Q: The target is a HEPN domain-containing protein from the bacterial candidate phyla, with this sequence: MDYKEVVMYWKKTAEHDFDTMLGLKKLKRYSDCLFFGHIVLEKILKALVVKITKKQSPRIHDLVRLHDLAKLNLSEEYILFLKEVNNFNIATRYPDFKLQFYQVCTRDFTEGYYKRIVALYEMLCQKLK

The starting design is a 63-residue minibinder: MTKQERNFAKLLRKKRKALIKAKAAEAAGIDYDPFEPSPGDEYSVKNAKSLVTFLASQLKKLQ

In silico complex, binder last:
């Protein structure tokens, strides 16, 4: 598969999951919404990794590592934010912790992260062009 | 203390205990995750530290 087709694969699947994230927020499924926020950023970052390396992206979930592989050199504020978003994926790996984590994902907690995820996703999509 | 503060404090206490156990197991040469991740996931002291740091930061913001 040509690397440009792989870039488009990651972009299209990120767009699909972005729509899912929007739907989960509307349904007030806040922890699921934030989990999909991580997935969306992971996939668009993978698209950027493939674009720069012309190779398949490695199978990793760490957004900071993907950012470094994509050679984006974003400011420290963005790196710290990616570190925070990583936790929305890590939390789902522990079923009993995940259920308790639902309790802290209130509307206000989720809205703050949701807006920043959307803004970063849109910026990364522009860098992909 | 608000309900949100209590919830984050409870999660932080639980995860700190798990981190202490994970570090002790690592030092003894035993690779161990007391929360057993979902199938196919990788567990590490790194992930436990990330959650502790995040939860502590969230609690601090609420106080």
């Amino acid at each position: 598969m040509d690397y440009k087709e792989v870039v488009m694969y990651w972009k299209k699947t990120a767009e699909h999951d972005f729509d899912t994230m929007l739907g989960l927020k509307k349904l007030k499924r806040y922890s699921d919404c934030l989990f999909f926020g991580h997935i969306v950023l992971e996939k668009i970052l993978k698209a950027l990794v493939v674009k720069i390396t012309k190779k398949q992206s490695p199978r990793i979930h760490d957004l900071v590592r993907l950012h470094d592989l994509a050679k984006l050199n974003l400011s420290e504020e963005y790196i710290l934010f990616l570190k925070e978003v990583n936790n929305f994926n890590i939390a789902t790996r522990y079923p009993d912790f995940k259920l308790q984590f639902y309790q802290v994902c209130t509307r206000d907690f989720t809205e703050g992260y949701y807006k920043r995820i959307v803004a970063l996703y849109e910026m990364l999509c522009q860098k992909l062009k | 203390m608000t309900k949100q503060e209590r919830n984050f404090a409870k999660l932080l206490r639980k995860k700190r205990k798990a981190l202490i156990k994970a570090k002790a197991a690592e030092a003894a040469g035993i690779d161990y995750d007391p929360f057993e991740p979902s199938p196919g996931d990788e567990y590490s002291v790194k992930n436990a530290k990330s959650l502790v740091t995040f939860l502590a930061s969230q609690l601090k913001k609420l106080q």

Where do they meet?

A: The binder sets two helices and their connecting loop against a largely helical site. Its first helix covers target F97, Q100, V104 and F109, while its second runs across target N87, F88, I90 and Y113 and forms salt bridges to target D62 and E84. The loop passes target R93. All structures here, and all effects on binding, are computed predictions rather than measurements.

Q: What does P37V do in the binder's loop?

A: It ranks lower than the starting design. The proline rests against target R93, and with valine the binder has no reliable placement. Proline restricts the backbone, so it may hold the loop in a useful shape.

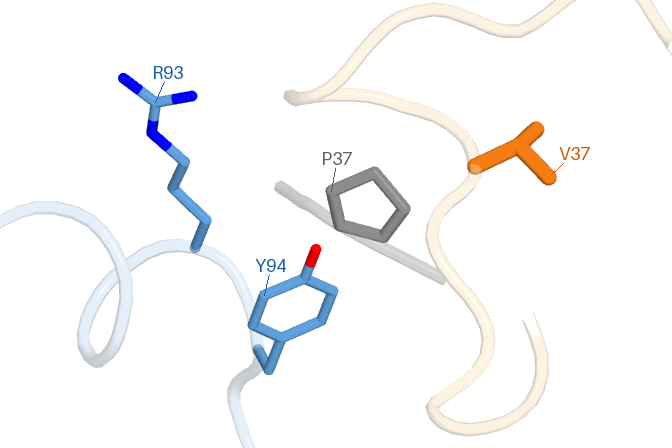
Binder edit P37V near target R93 and Y94, with the old side chain in gray, the new one in orange and target residues in blue. The close-ups each come from a single predicted structure, whose polar contacts are dashed; only those that persist from model to model count as bonds in the text.

Q: And Y43I, further along the loop?

A: This variant comes out behind the start in the prediction. Binder Y43 only grazes target Y94, yet with isoleucine the binding arrangement becomes uncertain. So faint a contact does little to explain the result.

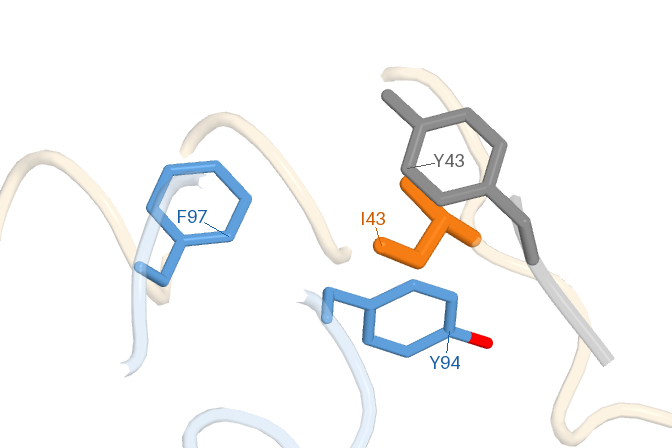
Binder edit Y43I beside target Y94 and F97.

Q: What about Q58L in the second helix?

A: It is predicted to weaken binding. The glutamine lies against target F109 and hydrogen-bonds to target Y113. Leucine's side chain cannot make that bond, which may be why this variant cannot be placed with confidence.

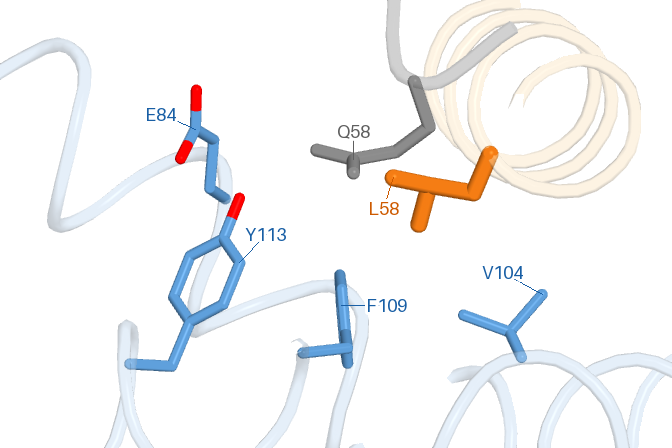
Binder edit Q58L with target E84, V104, F109 and Y113.

Q: How does F54L fare, on the same helix?

A: It scores below the start. The phenylalanine nestles among target E84, N87, F88, F109 and Y113, whereas the leucine variant has no dependable pose. Leucine is hydrophobic too, but it probably cannot match a broad, flat ring among those aromatic neighbors.

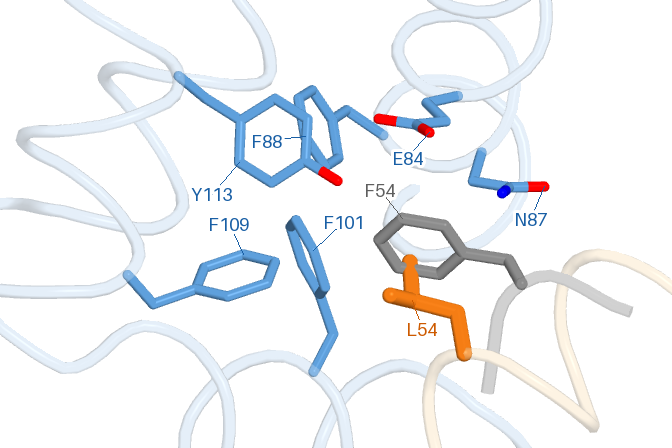
Binder edit F54L among target E84, N87, F88, F109 and Y113.

Q: What happens with Q4M in the first helix?

A: Binding is predicted to suffer. Binder Q4 touches target V104 and hydrogen-bonds to its backbone, and with methionine the docking is unclear. Giving up the amide may matter in this design, though that is only an inference.

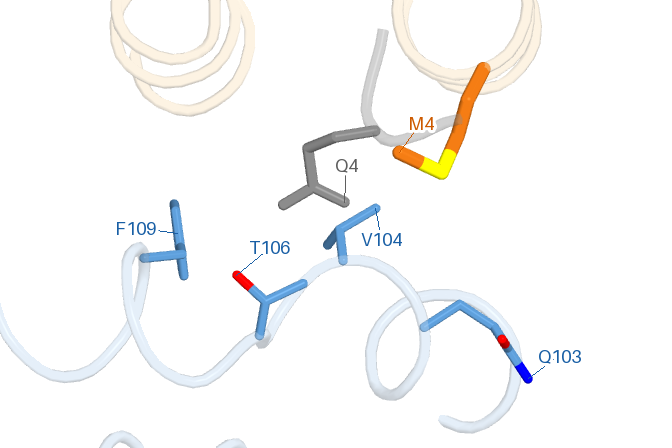
Binder edit Q4M near target Q103, V104, T106 and F109.

Q: And F8Y, a turn along that helix?

A: It ranks lower than the start. Binder F8 covers a hydrophobic patch formed by target V104 and F109. Tyrosine adds a hydroxyl that may be awkward to bury there, but the variant yields no trustworthy structure to check.

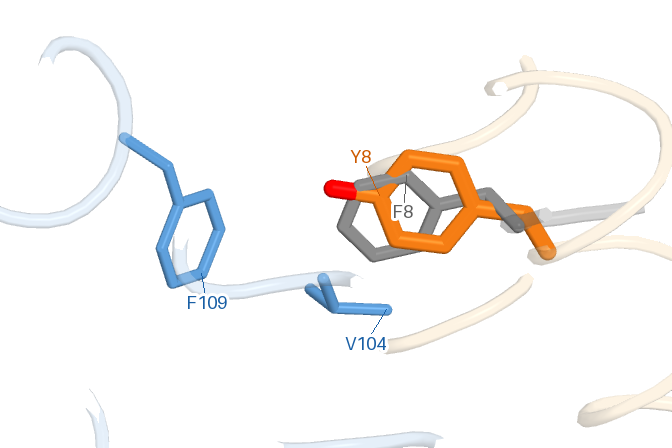
Binder edit F8Y beside target V104 and F109.

Q: Back in the loop, what does S38Q do?

A: It comes out behind in the prediction. The serine barely reaches target P95, and the longer glutamine leaves the binder's position in doubt. The contacts offer no clear reason.

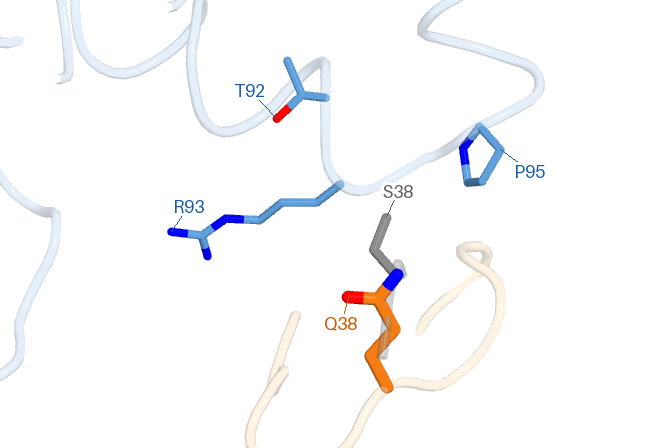
Binder edit S38Q near target T92, R93 and P95.

Q: What about F54R in the second helix?

A: This edit is predicted to impair binding, so the start remains the best design so far. The ring that lies against target F88, F109 and Y113 gives way to a flexible, charged chain, and no convincing pose emerges. A charge is probably a poor match for that aromatic pocket.

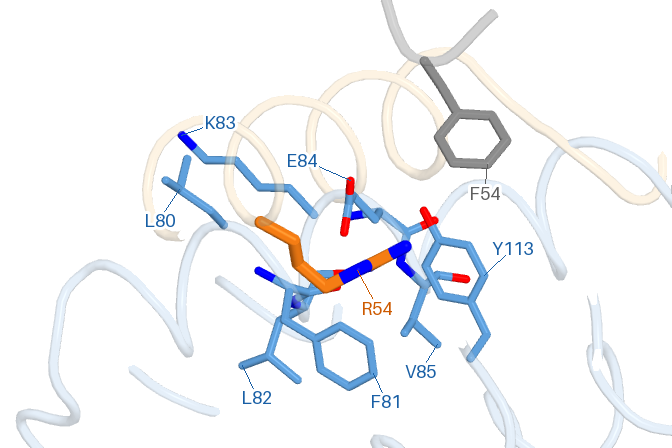
Binder edit F54R with target K83, E84 and Y113.

Q: How does K15A fare in the first helix?

A: It ranks far higher and becomes the best design so far. Alanine touches target F97, as lysine does, but its neighbors change. Binder L11 gains target F101, and binder K14 reaches target F97 and hydrogen-bonds to the backbone of target D96, while binder L51 loses target Y94. A small, helix-favoring residue plausibly lets the helix settle where a long, charged one gets in the way.

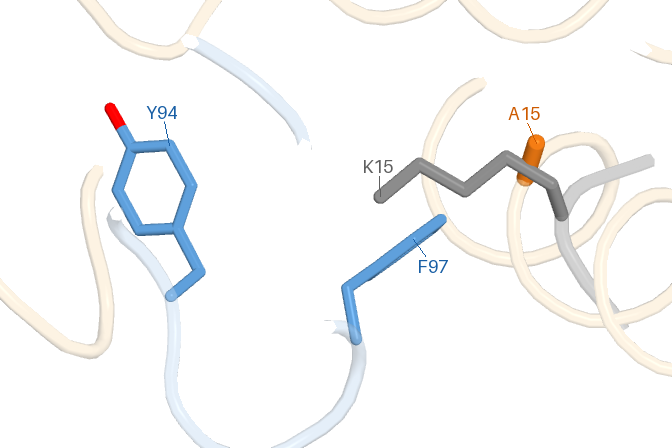
Binder edit K15A beside target Y94 and F97.

Q: With A15 carried forward, what does F8G do?

A: It scores far below the best design so far. Glycine leaves no side chain to cover target V104 and F109, and the binder can no longer be positioned reliably. Lost packing and a more flexible first helix could both contribute.

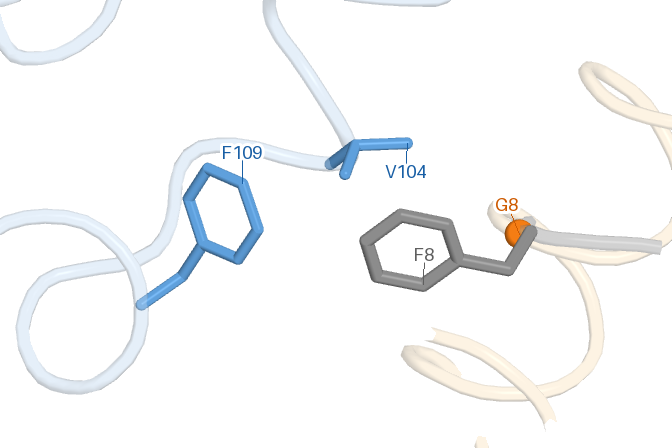
Binder edit F8G beside target V104 and F109.

Q: And Q4L?

A: It ranks about level and is not kept. Leucine still touches target V104 and adds target T106, but gives up the hydrogen bond to the V104 backbone. Elsewhere, binder F35 meets target H61 and binder P37 meets target Y94, while binder K14 loses its bond to target D96. New packing may offset the lost bonds. Because Q4M is made on a different background, the two do not directly compare leucine with methionine.

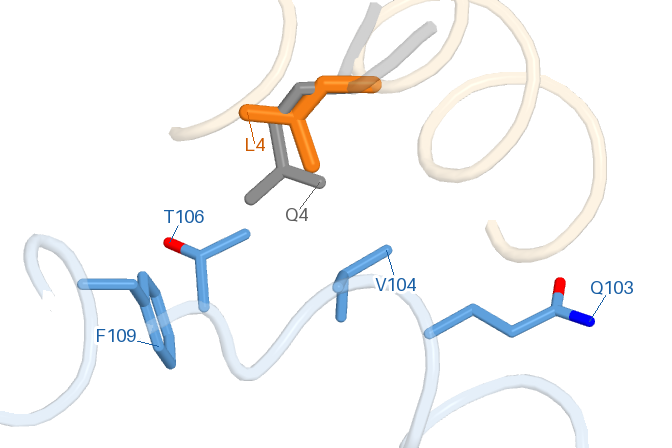
Binder edit Q4L near target Q103, V104, T106 and F109.

Q: What comes of S38W in the loop?

A: Predicted binding is essentially unchanged, and serine stays. Either side chain only brushes target H61 in this design, so the large ring seems to find little surface to use.

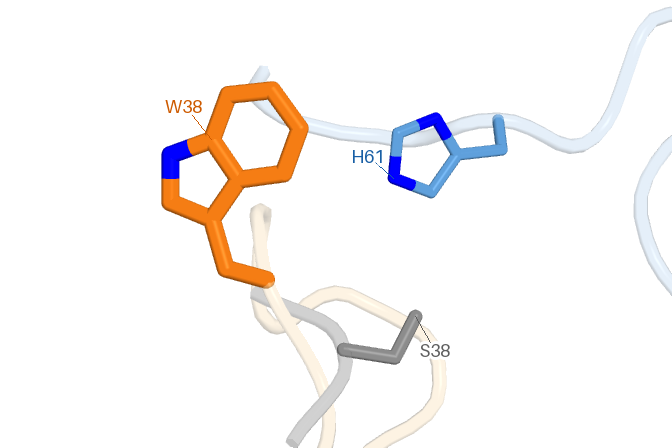
Binder edit S38W near target H61.

Q: What about nearby E36Y?

A: It comes out ahead in the prediction and joins A15 in the best design so far. The glutamate skims target R93 and Y94, while the tyrosine lightly touches target R59. The binder shifts on the target, bringing its E42 against target Y94 and breaking the bond from its K14 to target D96. The gain may come from that repositioning, since the tyrosine's own contact is too slight to explain it.

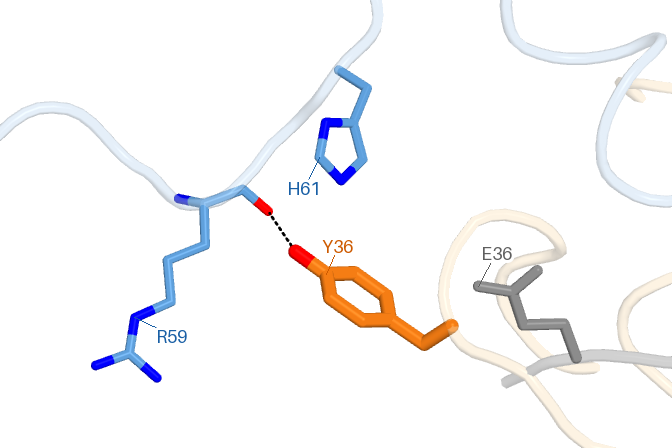
Binder edit E36Y with target R59 and H61.

Q: On that design, how does F8M do?

A: It scores about the same, so phenylalanine is retained. Methionine covers the same target residues, V104 and F109. Binder N7 picks up target Q103, and binder E42 leaves target Y94. This patch appears to need nonpolar bulk more than an aromatic ring as such.

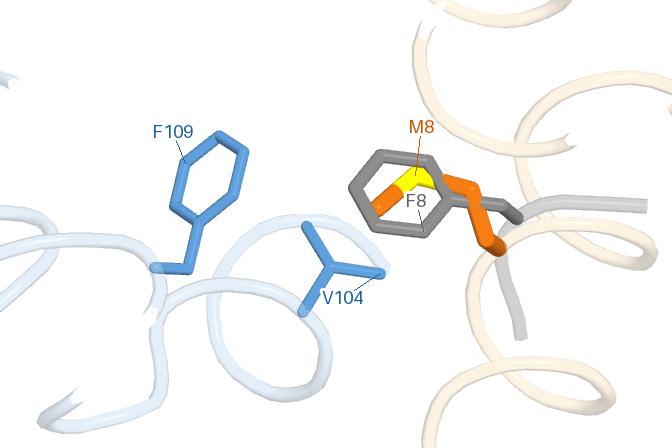
Binder edit F8M beside target V104 and F109.

Q: And A15Q in the first helix?

A: It is predicted to weaken binding, and alanine stays. Both residues make only glancing contact with target F97 here, so the contacts do not account for the difference. Taken with the lysine result, it suggests that a small side chain suits this position.

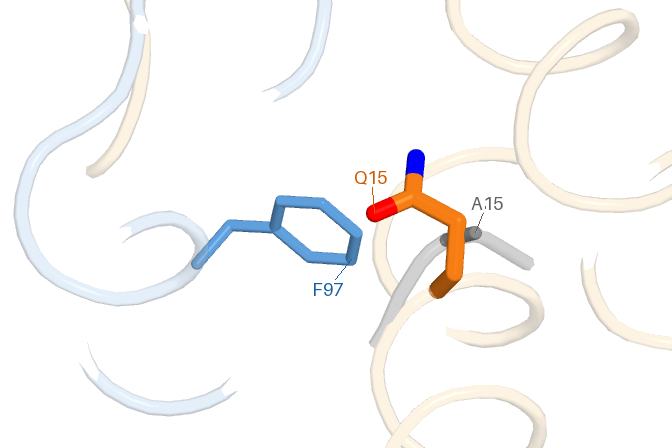
Binder edit A15Q near target F97.

Q: What does F35D do in the loop?

A: It is predicted to strengthen binding greatly, making this the best design so far. Phenylalanine simply leans on target H61. Aspartate touches target I60 and H61, its backbone hydrogen-bonds to H61, and its side chain bonds to that residue's backbone. Binder K14 regains its bond to target D96, binder D41 meets target P95, and binder Y43 replaces E42 against target Y94. A short carboxylate is a good partner for an exposed backbone amide, so it may fasten the two loops together.

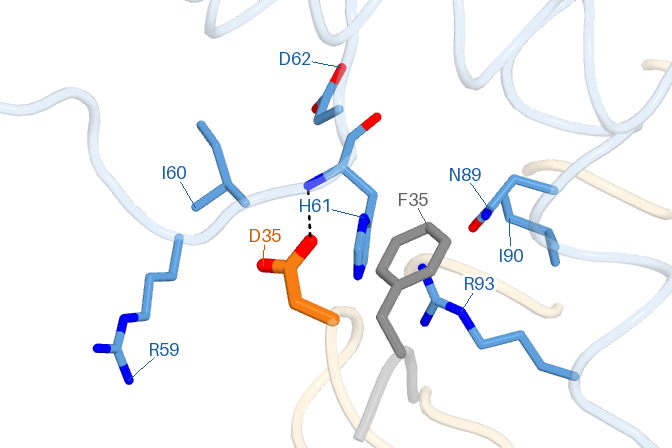
Binder edit F35D among target R59, I60, H61, D62 and R93.

Q: With D35 carried forward, what about K46N in the second helix?

A: That variant ranks lower. Lysine forms a salt bridge with target D62, whereas asparagine makes no lasting contact with the target, and binder Y43 also loses its packing against target D96. The shorter, neutral side chain probably lacks both the reach and the charge for D62.

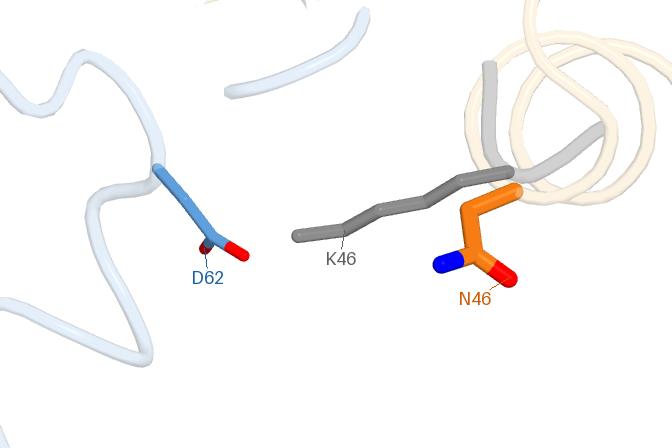
Binder edit K46N near target D62.

Q: How does F54Y fare?

A: It falls far behind in the prediction. Tyrosine keeps target E84 and N87 and hydrogen-bonds to target Y113, but loses the packing against target F88, F109 and Y113. Binder Q58 loses its own bond to Y113, and binder K61 its salt bridge to target E84. New contacts from binder N7 and K10 to target Q100, and from binder A15 to target F97, do not compensate. Accommodating the hydroxyl seems to pull the ring out of its aromatic seat.

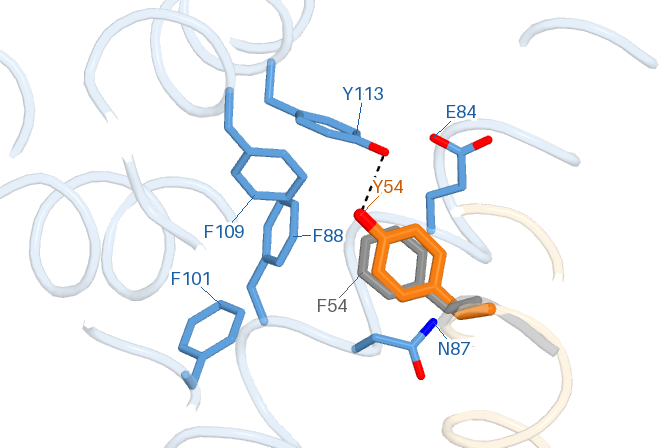
Binder edit F54Y among target E84, N87, F88, F109 and Y113.

Q: What does Y43I do on the current design?

A: It ranks about even and is not adopted. Tyrosine now lies against target Y94 and D96 and hydrogen-bonds to D96, while isoleucine touches target Y94 and F97. Binder N7 and K10 gain target Q100, and binder A18 gains target F97, but binder N47 and L55 lose their packing on target Y94 and F97, respectively. The same edit ranks lower on the starting design, so a better-anchored interface may absorb it more easily.

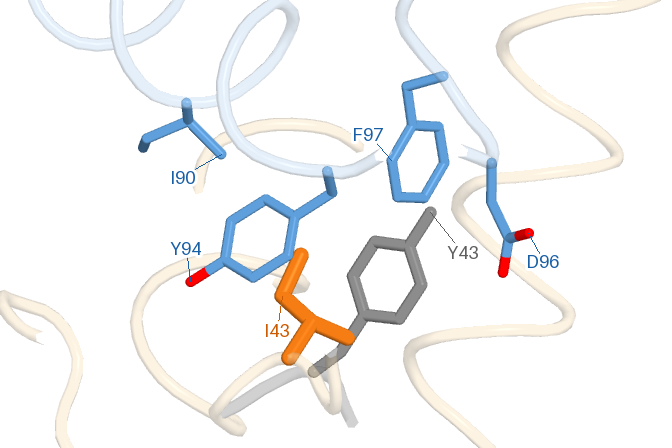
Binder edit Y43I with target I90, Y94, D96 and F97.

Q: Which design ranks highest overall?

A: The one carrying K15A, E36Y and F35D, which scores far above the start and has a confidently predicted interface. Its sequence is: MTKQERNFAKLLRKARKALIKAKAAEAAGIDYDPDYPSPGDEYSVKNAKSLVTFLASQLKKLQ

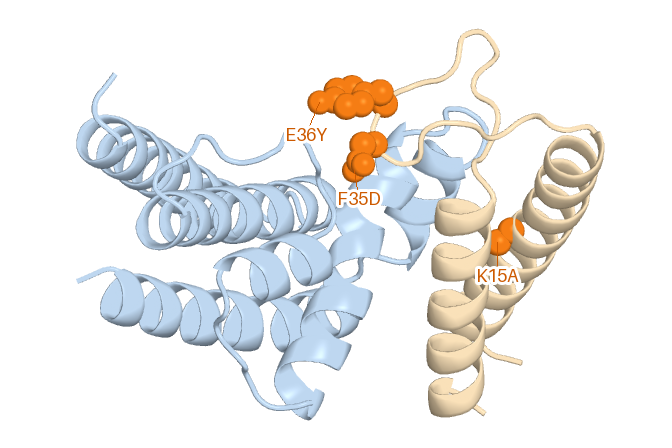
The whole final complex, with the target in pale blue, the binder in pale orange and the side chains changed by K15A, F35D and E36Y as orange spheres.

Q: So what does this target want from a binder?

A: The predictions favor a hydrophobic center with polar anchors around it. At binder position 54 they favor phenylalanine against target F88, F109 and Y113, over leucine, arginine or tyrosine. Position 8 suits phenylalanine or methionine against target V104 and F109, but not glycine or tyrosine. Binder L11, L51 and L55 pack around target F97, though no variant tests them.

Around that center, the predictions favor binder D35 against the target backbone at H61, binder K46 opposite target D62, and binder Q58 bonded to target Y113. They also prefer tyrosine at 36 and, on the starting design, proline at 37. Binder positions 4, 38 and 43 tolerate some edits in the higher-ranking designs, without a gain. Position 15 does best with alanine. The things to avoid are a long, polar side chain there, lost bulk or added polarity in the hydrophobic center, and removal of the charge that pairs with target D62.